# Refining an antibody Fv against a Hyphomicrobiales deaminase

The starting design is an antibody Fv modelled against a CMP/dCMP-type deaminase domain-containing protein from Hyphomicrobiales, with its heavy chain making most of the contacts. Every structure and every effect on binding here is computed rather than measured.

Starting design: VH: QITLKESGPTLVKPTQTLTLTCTVSGFSLIYSEINWIRQPPGKALEWLGVITKDGDTAYNAAFMSRLTITKDNSKNQVVLTMNNMDPVDTATYYCARALGDYYFLGFEYWGQGTLVTVSS VL: DIQMTQSPSSLSASVGDRVTITCKASQDISNRLAWYQQKPGKAPKLLIYDASTRLTGVPDRFSGSGYGTDFTFTISSLQPEDIATYFCQQVKKGPLTFGQGTKLEIK

Target: MNDTELMALAQRAAGGSPNRVRQVGAAVFLCDGGEPIAACNTFPAGVADLDWRHEGDGRFVWIEHAERNAVYAAARAGRALDGATLATSFFPCIDCARAIVQTGIVRLVTPEPALEDPVWGTAFLRSRVILEEGGVELAFL

Predicted complex (target, then binder):
Amino acid sequence: MNDTELMALAQRAAGGSPNRVRQVGAAVFLCDGGEPIAACNTFPAGVADLDWRHEGDGRFVWIEHAERNAVYAAARAGRALDGATLATSFFPCIDCARAIVQTGIVRLVTPEPALEDPVWGTAFLRSRVILEEGGVELAFL
Amino acid sequence: QITLKESGPTLVKPTQTLTLTCTVSGFSLIYSEINWIRQPPGKALEWLGVITKDGDTAYNAAFMSRLTITKDNSKNQVVLTMNNMDPVDTATYYCARALGDYYFLGFEYWGQGTLVTVSS
Amino acid sequence: DIQMTQSPSSLSASVGDRVTITCKASQDISNRLAWYQQKPGKAPKLLIYDASTRLTGVPDRFSGSGYGTDFTFTISSLQPEDIATYFCQQVKKGPLTFGQGTKLEIK
């Protein structure tokens, strides 16, 4: 599966997101040669999608990121991520960057980070440093 | 319910220091940034700067020599300090929170604004 | 800094008219543009982000389009409550910059 195909899976997965601001998708192609795992940013399994959970800080408290949901889905399926390629429809945050490194993912297909954003640019720069030092190859699409 | 409110209104003499406090409710500063924007009478909005959830600051270069933004997360307060005020700094000052998840889209939530008048 | 230039600076139109406001960026901002409505004595209200996406609750008569440097904001059928000043803002990079505004009047 090439980078463009994997990114398309991530982008389609984003359509399942109930988040009201940013819908994000992730797709991982594992070295076991099985079907890719796709995920979006959404409530953890069994956690109710309630209106008040979207208000104020709600999306930061109740909604799990697409990247980490893909990681957790692989773990629940007993499928190893070591050597895998991950595509994300949006550049990962610092927490997700650490998860990507620690699971042994070696290649990330993702949009270029918005380094010039006055609010988020510094956080994206930190994410990039984590990914690069962690040995993750970045492929920008 | 998300709210932001600027202190004031304020009358300041030229050369004095302006201090404005933005008090927020309905969200926590540990998750969100606060921006300061001003609007001189009859003129365009001007972005002054931001303090991020992590306490990093970015300032508009036109103001950065005299501008400081600080916060106290436990008090839900963000403070703008602007030194050496001049009559051209007369404006309505707003604090605002952005729309976005790691991607700035615009300012969704604004304070009501506070008038700062700089005159002798 | 990215400069945002709006045109026209003011506009007079009748209820029911189609109104068009343009905004030009001094450099490529892709789709990274927001539109605001500001009524006298009030803070701006965000209407549109990413050039064409309406915020939830914004009426369908408001629309936006454009990519790169040239952007258009349209009110398809002007209503009395739409009397306001309208601003564009680039959100591509700091410093965040706003257009000068277009004052919309009835008559």
């Amino acid at each position: 599966m090439n980078d463009t195909e994997l990114m398309a899976l991530a982008q389609r997965a984003a359509g399942g997101s109930p988040n009201r601001v940013r819908q994000v998708g992730a797709a991982v192609f594992l070295c076991d040669g099985g079907e890719p795992i796709a995920a979006c940013n959404t409530f953890p399994a069994g956690v109710a999608d309630l209106d008040w959970r979207h208000e104020g800080d709600g999306r930061f408290v109740w909604i799990e990121h697409a990247e980490r949901n893909a990681v957790y889905a692989a773990a629940r399926a007993g499928r190893a991520l070591d050597g895998a390629t991950l595509a994300t429809s949006f550049f990962p945050c610092i927490d997700c960057a650490r998860a990507i490194v620690q699971t042994g993912i070696v290649r990330l297909v993702t949009p270029e980070p918005a380094l010039e954003d006055p609010v988020w640019g510094t956080a994206f720069l930190r994410s990039r440093v984590i990914l690069e030092e962690g040995g993750v190859e970045l492929a920008f699409l | 319910q998300i709210t932001l409110k600027e202190s004031g209104p304020t009358l300041v003499k030229p050369t004095q220091t302006l201090t404005l406090t933005c008090t927020v409710s309905g969200f926590s500063l540990i998750y969100s940034e606060i921006n300061w924007i001003r609007q001189p009478p009859g003129k365009a909005l001007e972005w002054l700067g931001v303090i991020t959830k992590d306490g990093d600051t970015a300032y508009n270069a036109a103001f950065m020599s005299r501008l400081t933004i600080t916060k106290d997360n436990s008090k839900n307060q963000v403070v703008l300090t602007m030194n050496n005020m001049d009559p051209v700094d007369t404006a309505t000052y707003y604090c605002a929170r952005a729309l976005g998840d790691y991607y700035f889209l615009g300012f969704e939530y604004w304070g009501q604004g506070t008038l700062v008048t700089v005159s002798s | 800094d990215i400069q945002m230039t709006q045109s026209p600076s003011s506009l007079s139109a009748s209820v029911g008219d189609r109104v068009t406001i343009t905004c030009k960026a001094s450099q490529d901002i892709s789709n990274r543009l927001a539109w605001y409505q500001q009524k006298p004595g009030k803070a701006p209200k965000l209407l549109i982000y990413d050039a064409s996406t309406r915020l939830t609750g914004v009426p369908d008569r408001f629309s936006g389009s454009g990519y790169g440097t040239d952007f258009t904001f349209t009110i398809s059928s002007l209503q009395p409550e739409d009397i306001a000043t309208y601003f564009c803002q680039q959100v591509k990079k700091g410093p965040l910059t706003f257009g000068q505004g277009t004052k919309l009047e009835i008559k």

Numbering is sequential along each chain, not by an antibody scheme. Binder residues are marked heavy or light.

In CDR-H3, heavy D101 forms a salt bridge with target R59, heavy Y102 rests against target H65 and W120, and heavy Y103 against target R22 and F90. Heavy Y31 covers target D57, F60 and V61, while residues from both chains gather around target P118 and V119. Heavy R97 sits near target R59, another positive charge.

## 1. Light R32K

Q: Is predicted binding up, down or flat after light R32K?

A: Flat, so the starting design remains the current lead. Neither arginine nor lysine makes a lasting target contact from this CDR-L1 position, and the replacement preserves the charge.

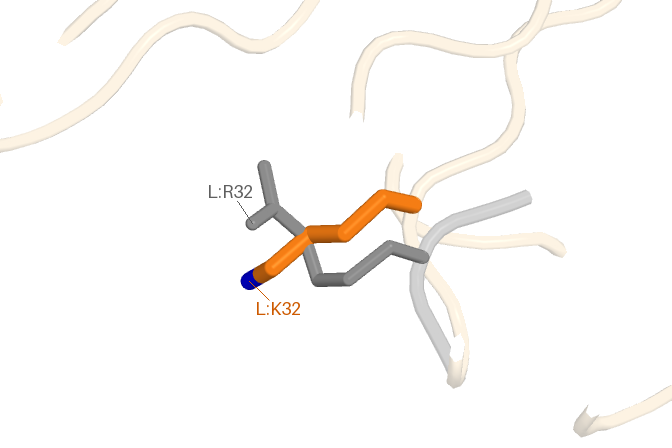
Light R32K, with no target residue near enough to draw; close-ups show the old side chain in gray, the new one in orange and target residues in blue. Only one of the repeated predictions is pictured each time, with dashes for its possible hydrogen bonds; the text follows the consensus of the predictions, so the two can differ.

## 2. Heavy K53Y, G100S and L105I

Q: Is the variant with heavy K53Y, G100S and L105I predicted to enhance binding?

A: No, it reduces predicted binding sharply and is dropped. In the current lead, heavy K53 has no stable partner, the heavy G100 backbone hydrogen-bonds to target R59, and heavy L105 grazes target R22. The variant cannot be placed reliably on the target, so contacts cannot identify the harmful replacement.

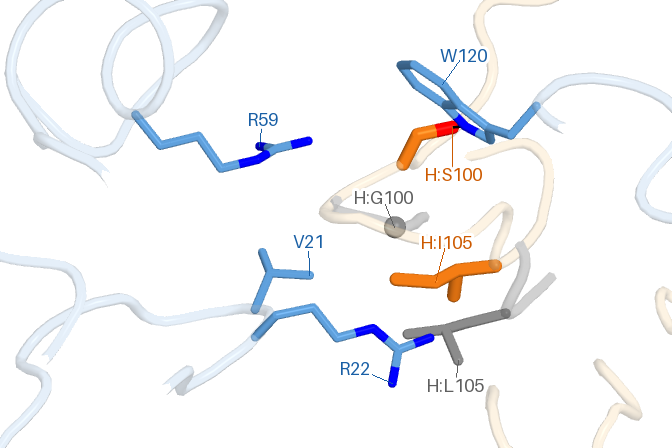
Heavy G100S and L105I with target V21, R22, R59 and W120.

## 3. Heavy Y31K and R97Q, light G94W

Q: For tighter binding, do the predictions justify synthesizing heavy Y31K and R97Q with light G94W?

A: No, it is expected to bind far worse, and the current lead stays. Glutamine removes the heavy R97 charge beside target R59, but lysine takes away the ring covering target F60 and V61. Tryptophan adds bulk where light G94 skims target E116 and P118. Lost packing or crowding could be responsible, though the variant's position is too uncertain to tell.

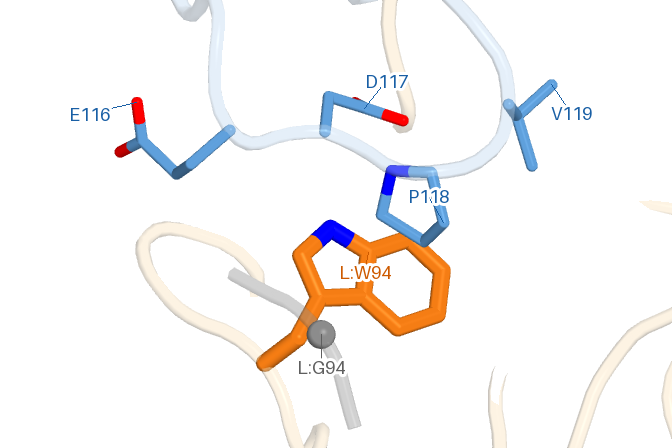
Light G94W with target E116, D117, P118 and V119.

## 4. Heavy Y31F, G100I and D101Y

Q: Do heavy Y31F, G100I and D101Y bring a computed gain of affinity?

A: No, computed affinity falls steeply, and the set is discarded. No dependable pose emerges. Tyrosine cannot reproduce the salt bridge from heavy D101 to target R59, and isoleucine may restrict a turn that glycine allows. Both seem more disruptive than losing the heavy Y31 hydroxyl, but none is tested alone.

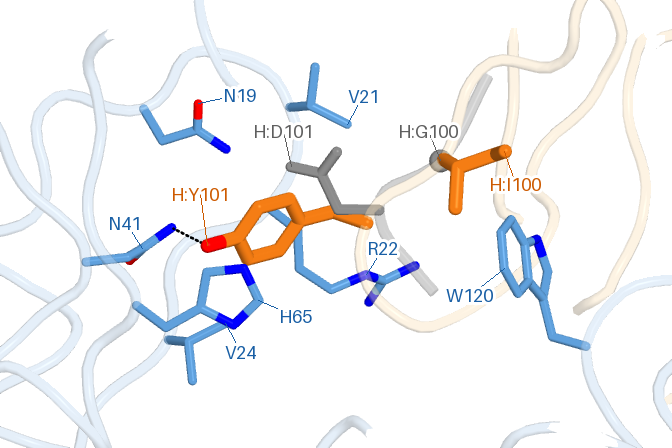
Heavy D101Y and G100I with target N19, V21, R22, H65 and W120.

## 5. Heavy K53R

Q: If the current lead acquires heavy K53R, which way does modelled binding move?

A: Upward, most likely, and this variant becomes the current lead. The CDR-H2 lysine has no persistent contact, whereas arginine lies against target W120, plausibly because its flat guanidinium group suits an aromatic ring.

Elsewhere, heavy R97 trades its closeness to target R59 for a salt bridge with target D57. Light D50 pairs with target R22, and light Y49 hydrogen-bonds to the target V21 backbone. This wider settling may supply part of the gain.

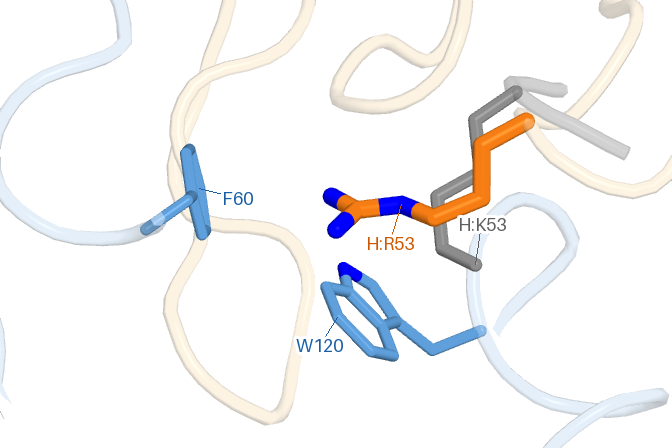
Heavy K53R with target F60 and W120.

## 6. Heavy Y103E and L105Y, light K93N

Q: Up, down or flat: predicted binding after heavy Y103E and L105Y with light K93N?

A: Down, so the current lead holds. Heavy E103 gains a salt bridge to target R22, and heavy Y105 a hydrogen bond to it. However, the packing of heavy Y103 on target F124 disappears, and light N93 only brushes target E116. Light Y49 loses its hydrogen bond, and light R32 loses a salt bridge it makes to target D117 in the current lead. The new polar contacts apparently fail to repay these losses.

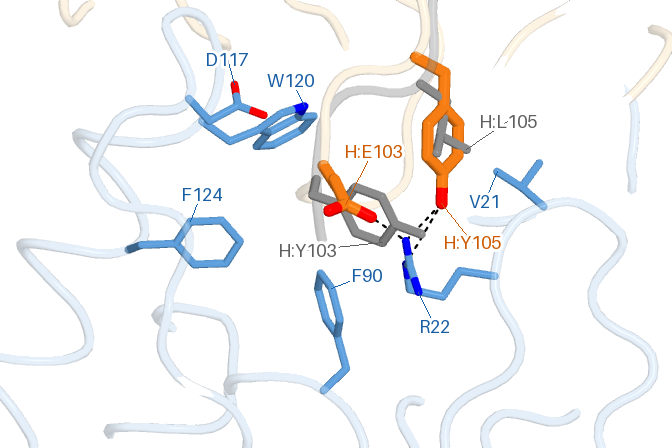
Heavy Y103E and L105Y with target V21, R22, F90 and F124.

## 7. Heavy Y102M, light R32Y and L96M

Q: Does heavy Y102M with light R32Y and L96M enhance modelled binding?

A: No, modelled binding is much weaker, and nothing is kept. Heavy M102 finds target W120 and F124 but lacks tyrosine's hydrogen bond to target H65. Light Y32 gives up the salt bridge to target D117, while light M96 still touches target P118. Heavy D101 also loses its hydrogen bond to target N19, so lost polar anchoring is a plausible cause.

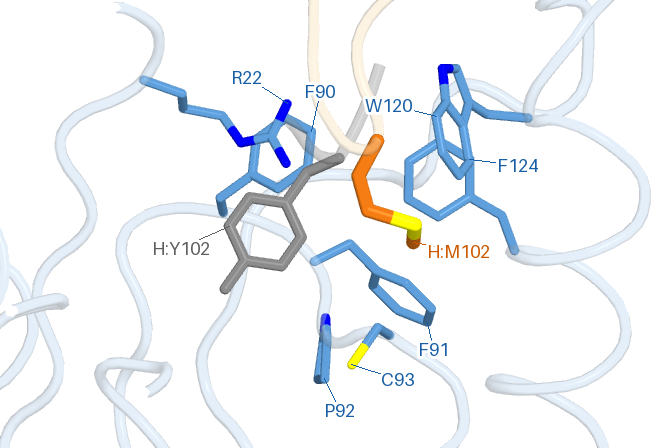
Heavy Y102M with target F90, C93, W120 and F124.

## 8. Heavy Y31N, S32T and A58D

Q: Is the heavy Y31N, S32T and A58D variant worth making for tighter predicted binding?

A: No, it is predicted to bind far worse and is set aside. Asparagine removes the ring lying on target F60 and V61, threonine enlarges a residue beside target D57, and aspartate puts a charge near nonpolar target P118. Without a trustworthy model of the complex, these remain possible causes only.

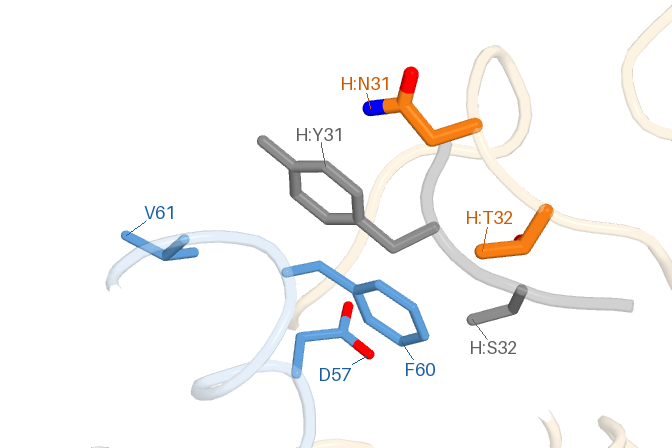
Heavy Y31N and S32T with target D57, F60 and V61.

## 9. Heavy A98L and F104H, light Y49G

Q: Are heavy A98L and F104H with light Y49G predicted to raise affinity?

A: No, predicted affinity drops, leaving the current lead in place. Heavy L98 and H104 both contact target V119, but the backbone hydrogen bond from heavy position 104 to target D117 is gone. Light G49 loses tyrosine's bond to target V21, and heavy R97 leaves target D57 for the vicinity of target R59. Added packing seems not to offset the broken polar links.

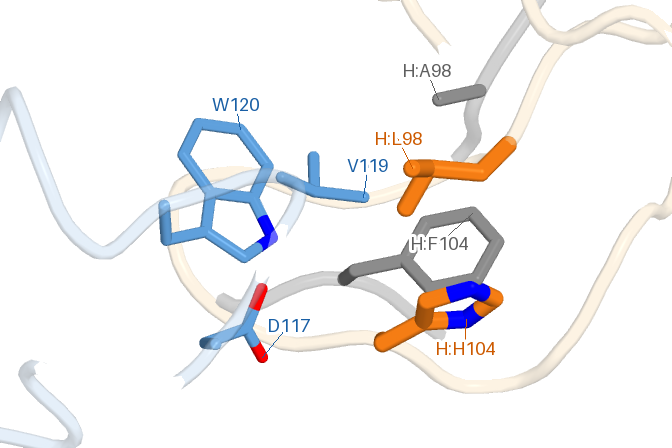
Heavy F104H and A98L with target D117, V119 and W120.

## 10. Heavy L105V

Q: Suppose the current lead acquires heavy L105V: where does computed binding go?

A: Downward, most likely, so leucine stays. Leucine lightly touches target V21 and R22, while the shorter valine reaches only R22. Light Y49 also loses its hydrogen bond to target V21, as in variant 6. In this lead, leucine may help position that neighboring contact.

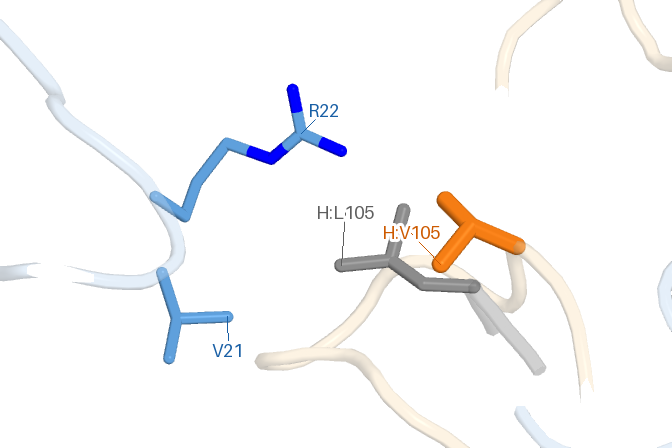
Heavy L105V with target V21 and R22.

## 11. Heavy F27R, D101N and Y102L

Q: Is expected binding up, down or flat after heavy F27R, D101N and Y102L?

A: Down, and the variant is dropped. Neutral heavy N101 touches target F60 but loses the salt bridge to target R59 and the hydrogen bond to target N19. Heavy L102 packs against target C93 and F124 without bonding to target H65, and heavy R27 finds no lasting partner. As in variant 4, the missing aspartate charge is a likely contributor.

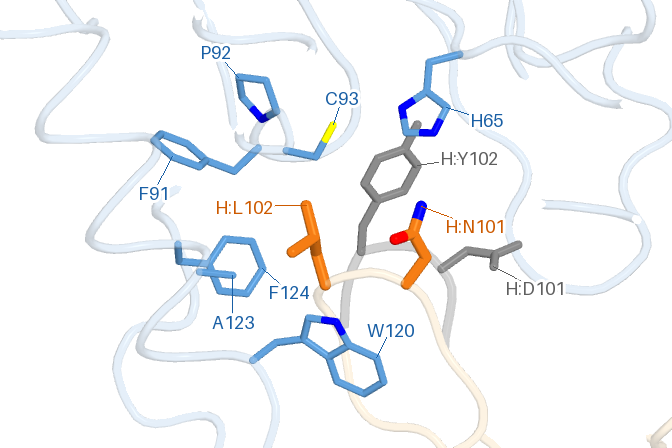
Heavy Y102L and D101N with target H65, C93, W120 and F124.

## 12. Heavy A98S, G100S and F104L

Q: Do heavy A98S, G100S and F104L enhance predicted binding?

A: Yes, predicted binding improves, and all three enter the current lead. Where glycine only grazes the target, heavy S100 packs against and hydrogen-bonds to target W120, while its backbone bonds to target R59. Heavy L104 preserves the contacts with target D117 and V119, and heavy S98 remains marginal. Heavy V50 and T52 close onto target P118 and V119.

A small hydroxyl side chain beside target W120 is an appealing explanation. Yet heavy G100S also appears in variant 2, so it does not guarantee a gain.

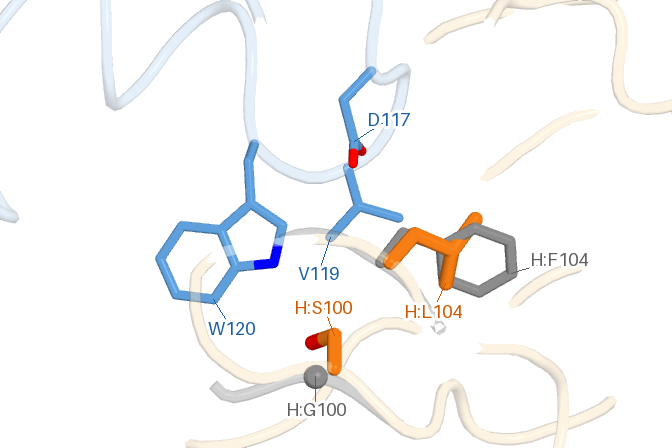
Heavy G100S and F104L with target D117, V119 and W120.

## 13. Heavy V50W, Y102R and Y103N

Q: Going by predicted binding, is heavy V50W with Y102R and Y103N worth synthesizing?

A: No, it is expected to bind worse, and the current lead stands. Heavy R102 looks well matched, with a salt bridge to target E67 and hydrogen bonds to target H65 and F91. But heavy N103 exchanges packing on target F90 and A114 for a hydrogen bond to target R22. Heavy W50 touches target P118 while heavy W47 and A58 lose it. The lost packing may outweigh the polar gains.

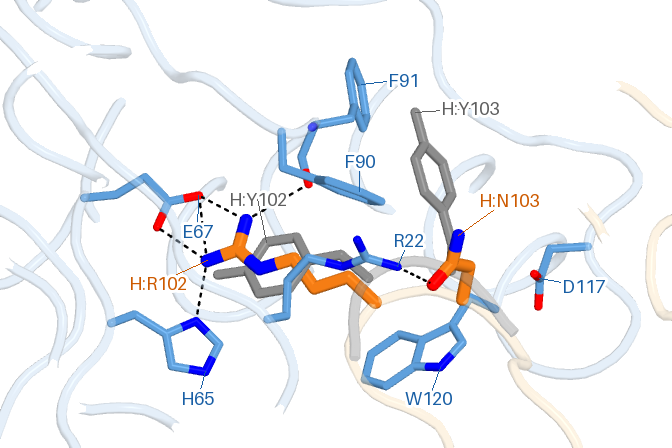
Heavy Y102R and Y103N with target R22, H65, E67, F90 and F91.

## 14. Heavy S100G and L104F, light K92R

Q: Do heavy S100G and L104F with light K92R give a modelled gain of affinity?

A: No, modelled affinity falls greatly, and none is retained. Heavy G100 keeps the backbone bond to target R59 but loses serine's hold on target W120. Heavy F104 makes the same contacts as leucine, and light R92, like lysine, just skims target E116 and D117. Heavy V50 and T52 lose their packing. This suggests that heavy S100, L104 or both help seat the interface.

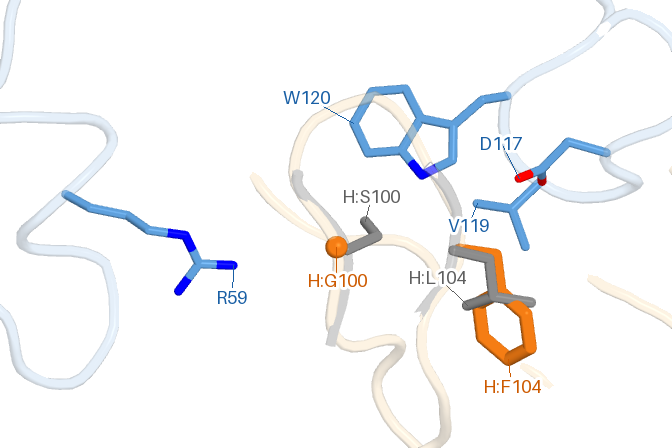
Heavy S100G and L104F with target R59, D117, V119 and W120.

## 15. Heavy R97N and L105V, light K92R

Q: If the current lead takes on heavy R97N and L105V with light K92R, which way does predicted binding move?

A: Upward, most likely, making this the current lead. Light R92 now forms a salt bridge with target E116. Heavy N97 gives up the bridge to target D57, but heavy S28 gains a hydrogen bond there, and the heavy L99 backbone bonds to target R59. Heavy V105 hardly reaches target R22.

Heavy L105V is unfavorable alone in variant 10, and light K92R belongs to losing variant 14. Their effects may depend on context, or one replacement may be covering another's cost.

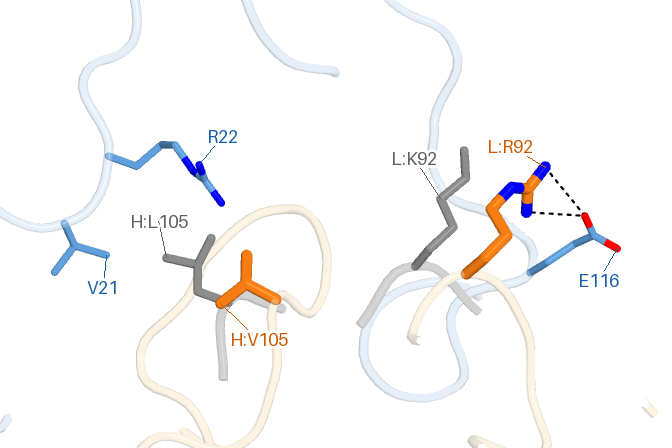
Light K92R and heavy L105V with target V21, R22 and E116.

## 16. Heavy Y31N, A58L and Y102T

Q: Up, down or flat: computed binding after heavy Y31N, A58L and Y102T?

A: Far down, so the current lead is kept. Heavy N31 still touches target D57 and F60 and adds a hydrogen bond, while heavy L58 reaches target P118. Heavy T102 hydrogen-bonds to target R22 and W120 but loses target V24 and F124. Small polar residues probably cannot cover the surface that the two aromatic rings do.

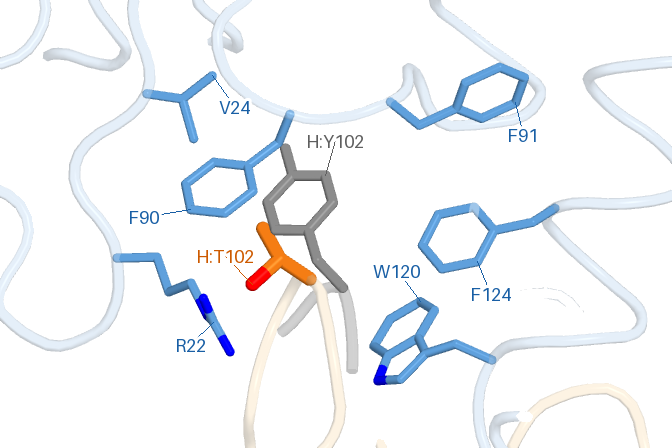
Heavy Y102T with target R22, V24, F90, W120 and F124.

## What this target wants

The best design is variant 15, predicted to bind far better than the start, with a confidently modelled interface. It carries heavy K53R, R97N, A98S, G100S, F104L and L105V, plus light K92R.

Final design: VH: QITLKESGPTLVKPTQTLTLTCTVSGFSLIYSEINWIRQPPGKALEWLGVITRDGDTAYNAAFMSRLTITKDNSKNQVVLTMNNMDPVDTATYYCANSLSDYYLVGFEYWGQGTLVTVSS VL: DIQMTQSPSSLSASVGDRVTITCKASQDISNRLAWYQQKPGKAPKLLIYDASTRLTGVPDRFSGSGYGTDFTFTISSLQPEDIATYFCQQVRKGPLTFGQGTKLEIK

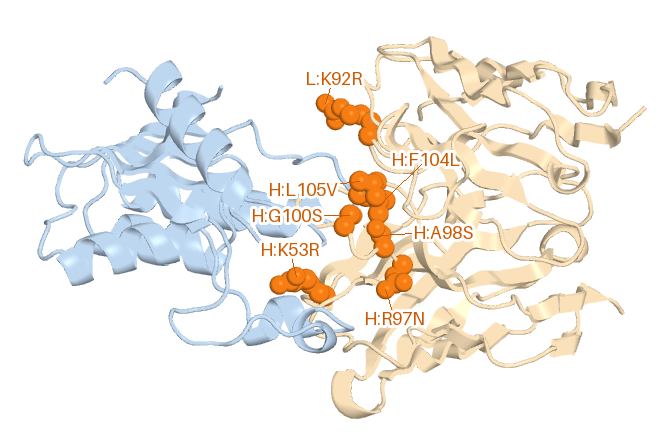
The whole final complex, with the target pale blue, the binder pale orange and side chains that differ from the start as orange spheres.

The predictions favor a CDR-H3 with an acid at heavy 101 facing target R59, and tyrosines at heavy 102 and 103 against target R22 and F90. Around target W120, they favor arginine at heavy 53, the only gain traced to a single replacement. Serine at heavy 100 is favored together with leucine at heavy 104, although the serine's direct contacts do not persist in the final model.

Around this core, the favored arrangement keeps tyrosine at heavy 31 against target D57 and F60, and nonpolar heavy W47, heavy V50 and light L96 around target P118. Charges are complementary, with basic light 92 and 93 meeting target E116 and acidic heavy D56 meeting target R126.

The predictions disfavor every variant that replaces heavy Y31, D101, Y102 or Y103, though each of those variants carries other replacements too. Above all, they argue against neutralizing heavy D101 or trading aromatic packing for extra polar contacts.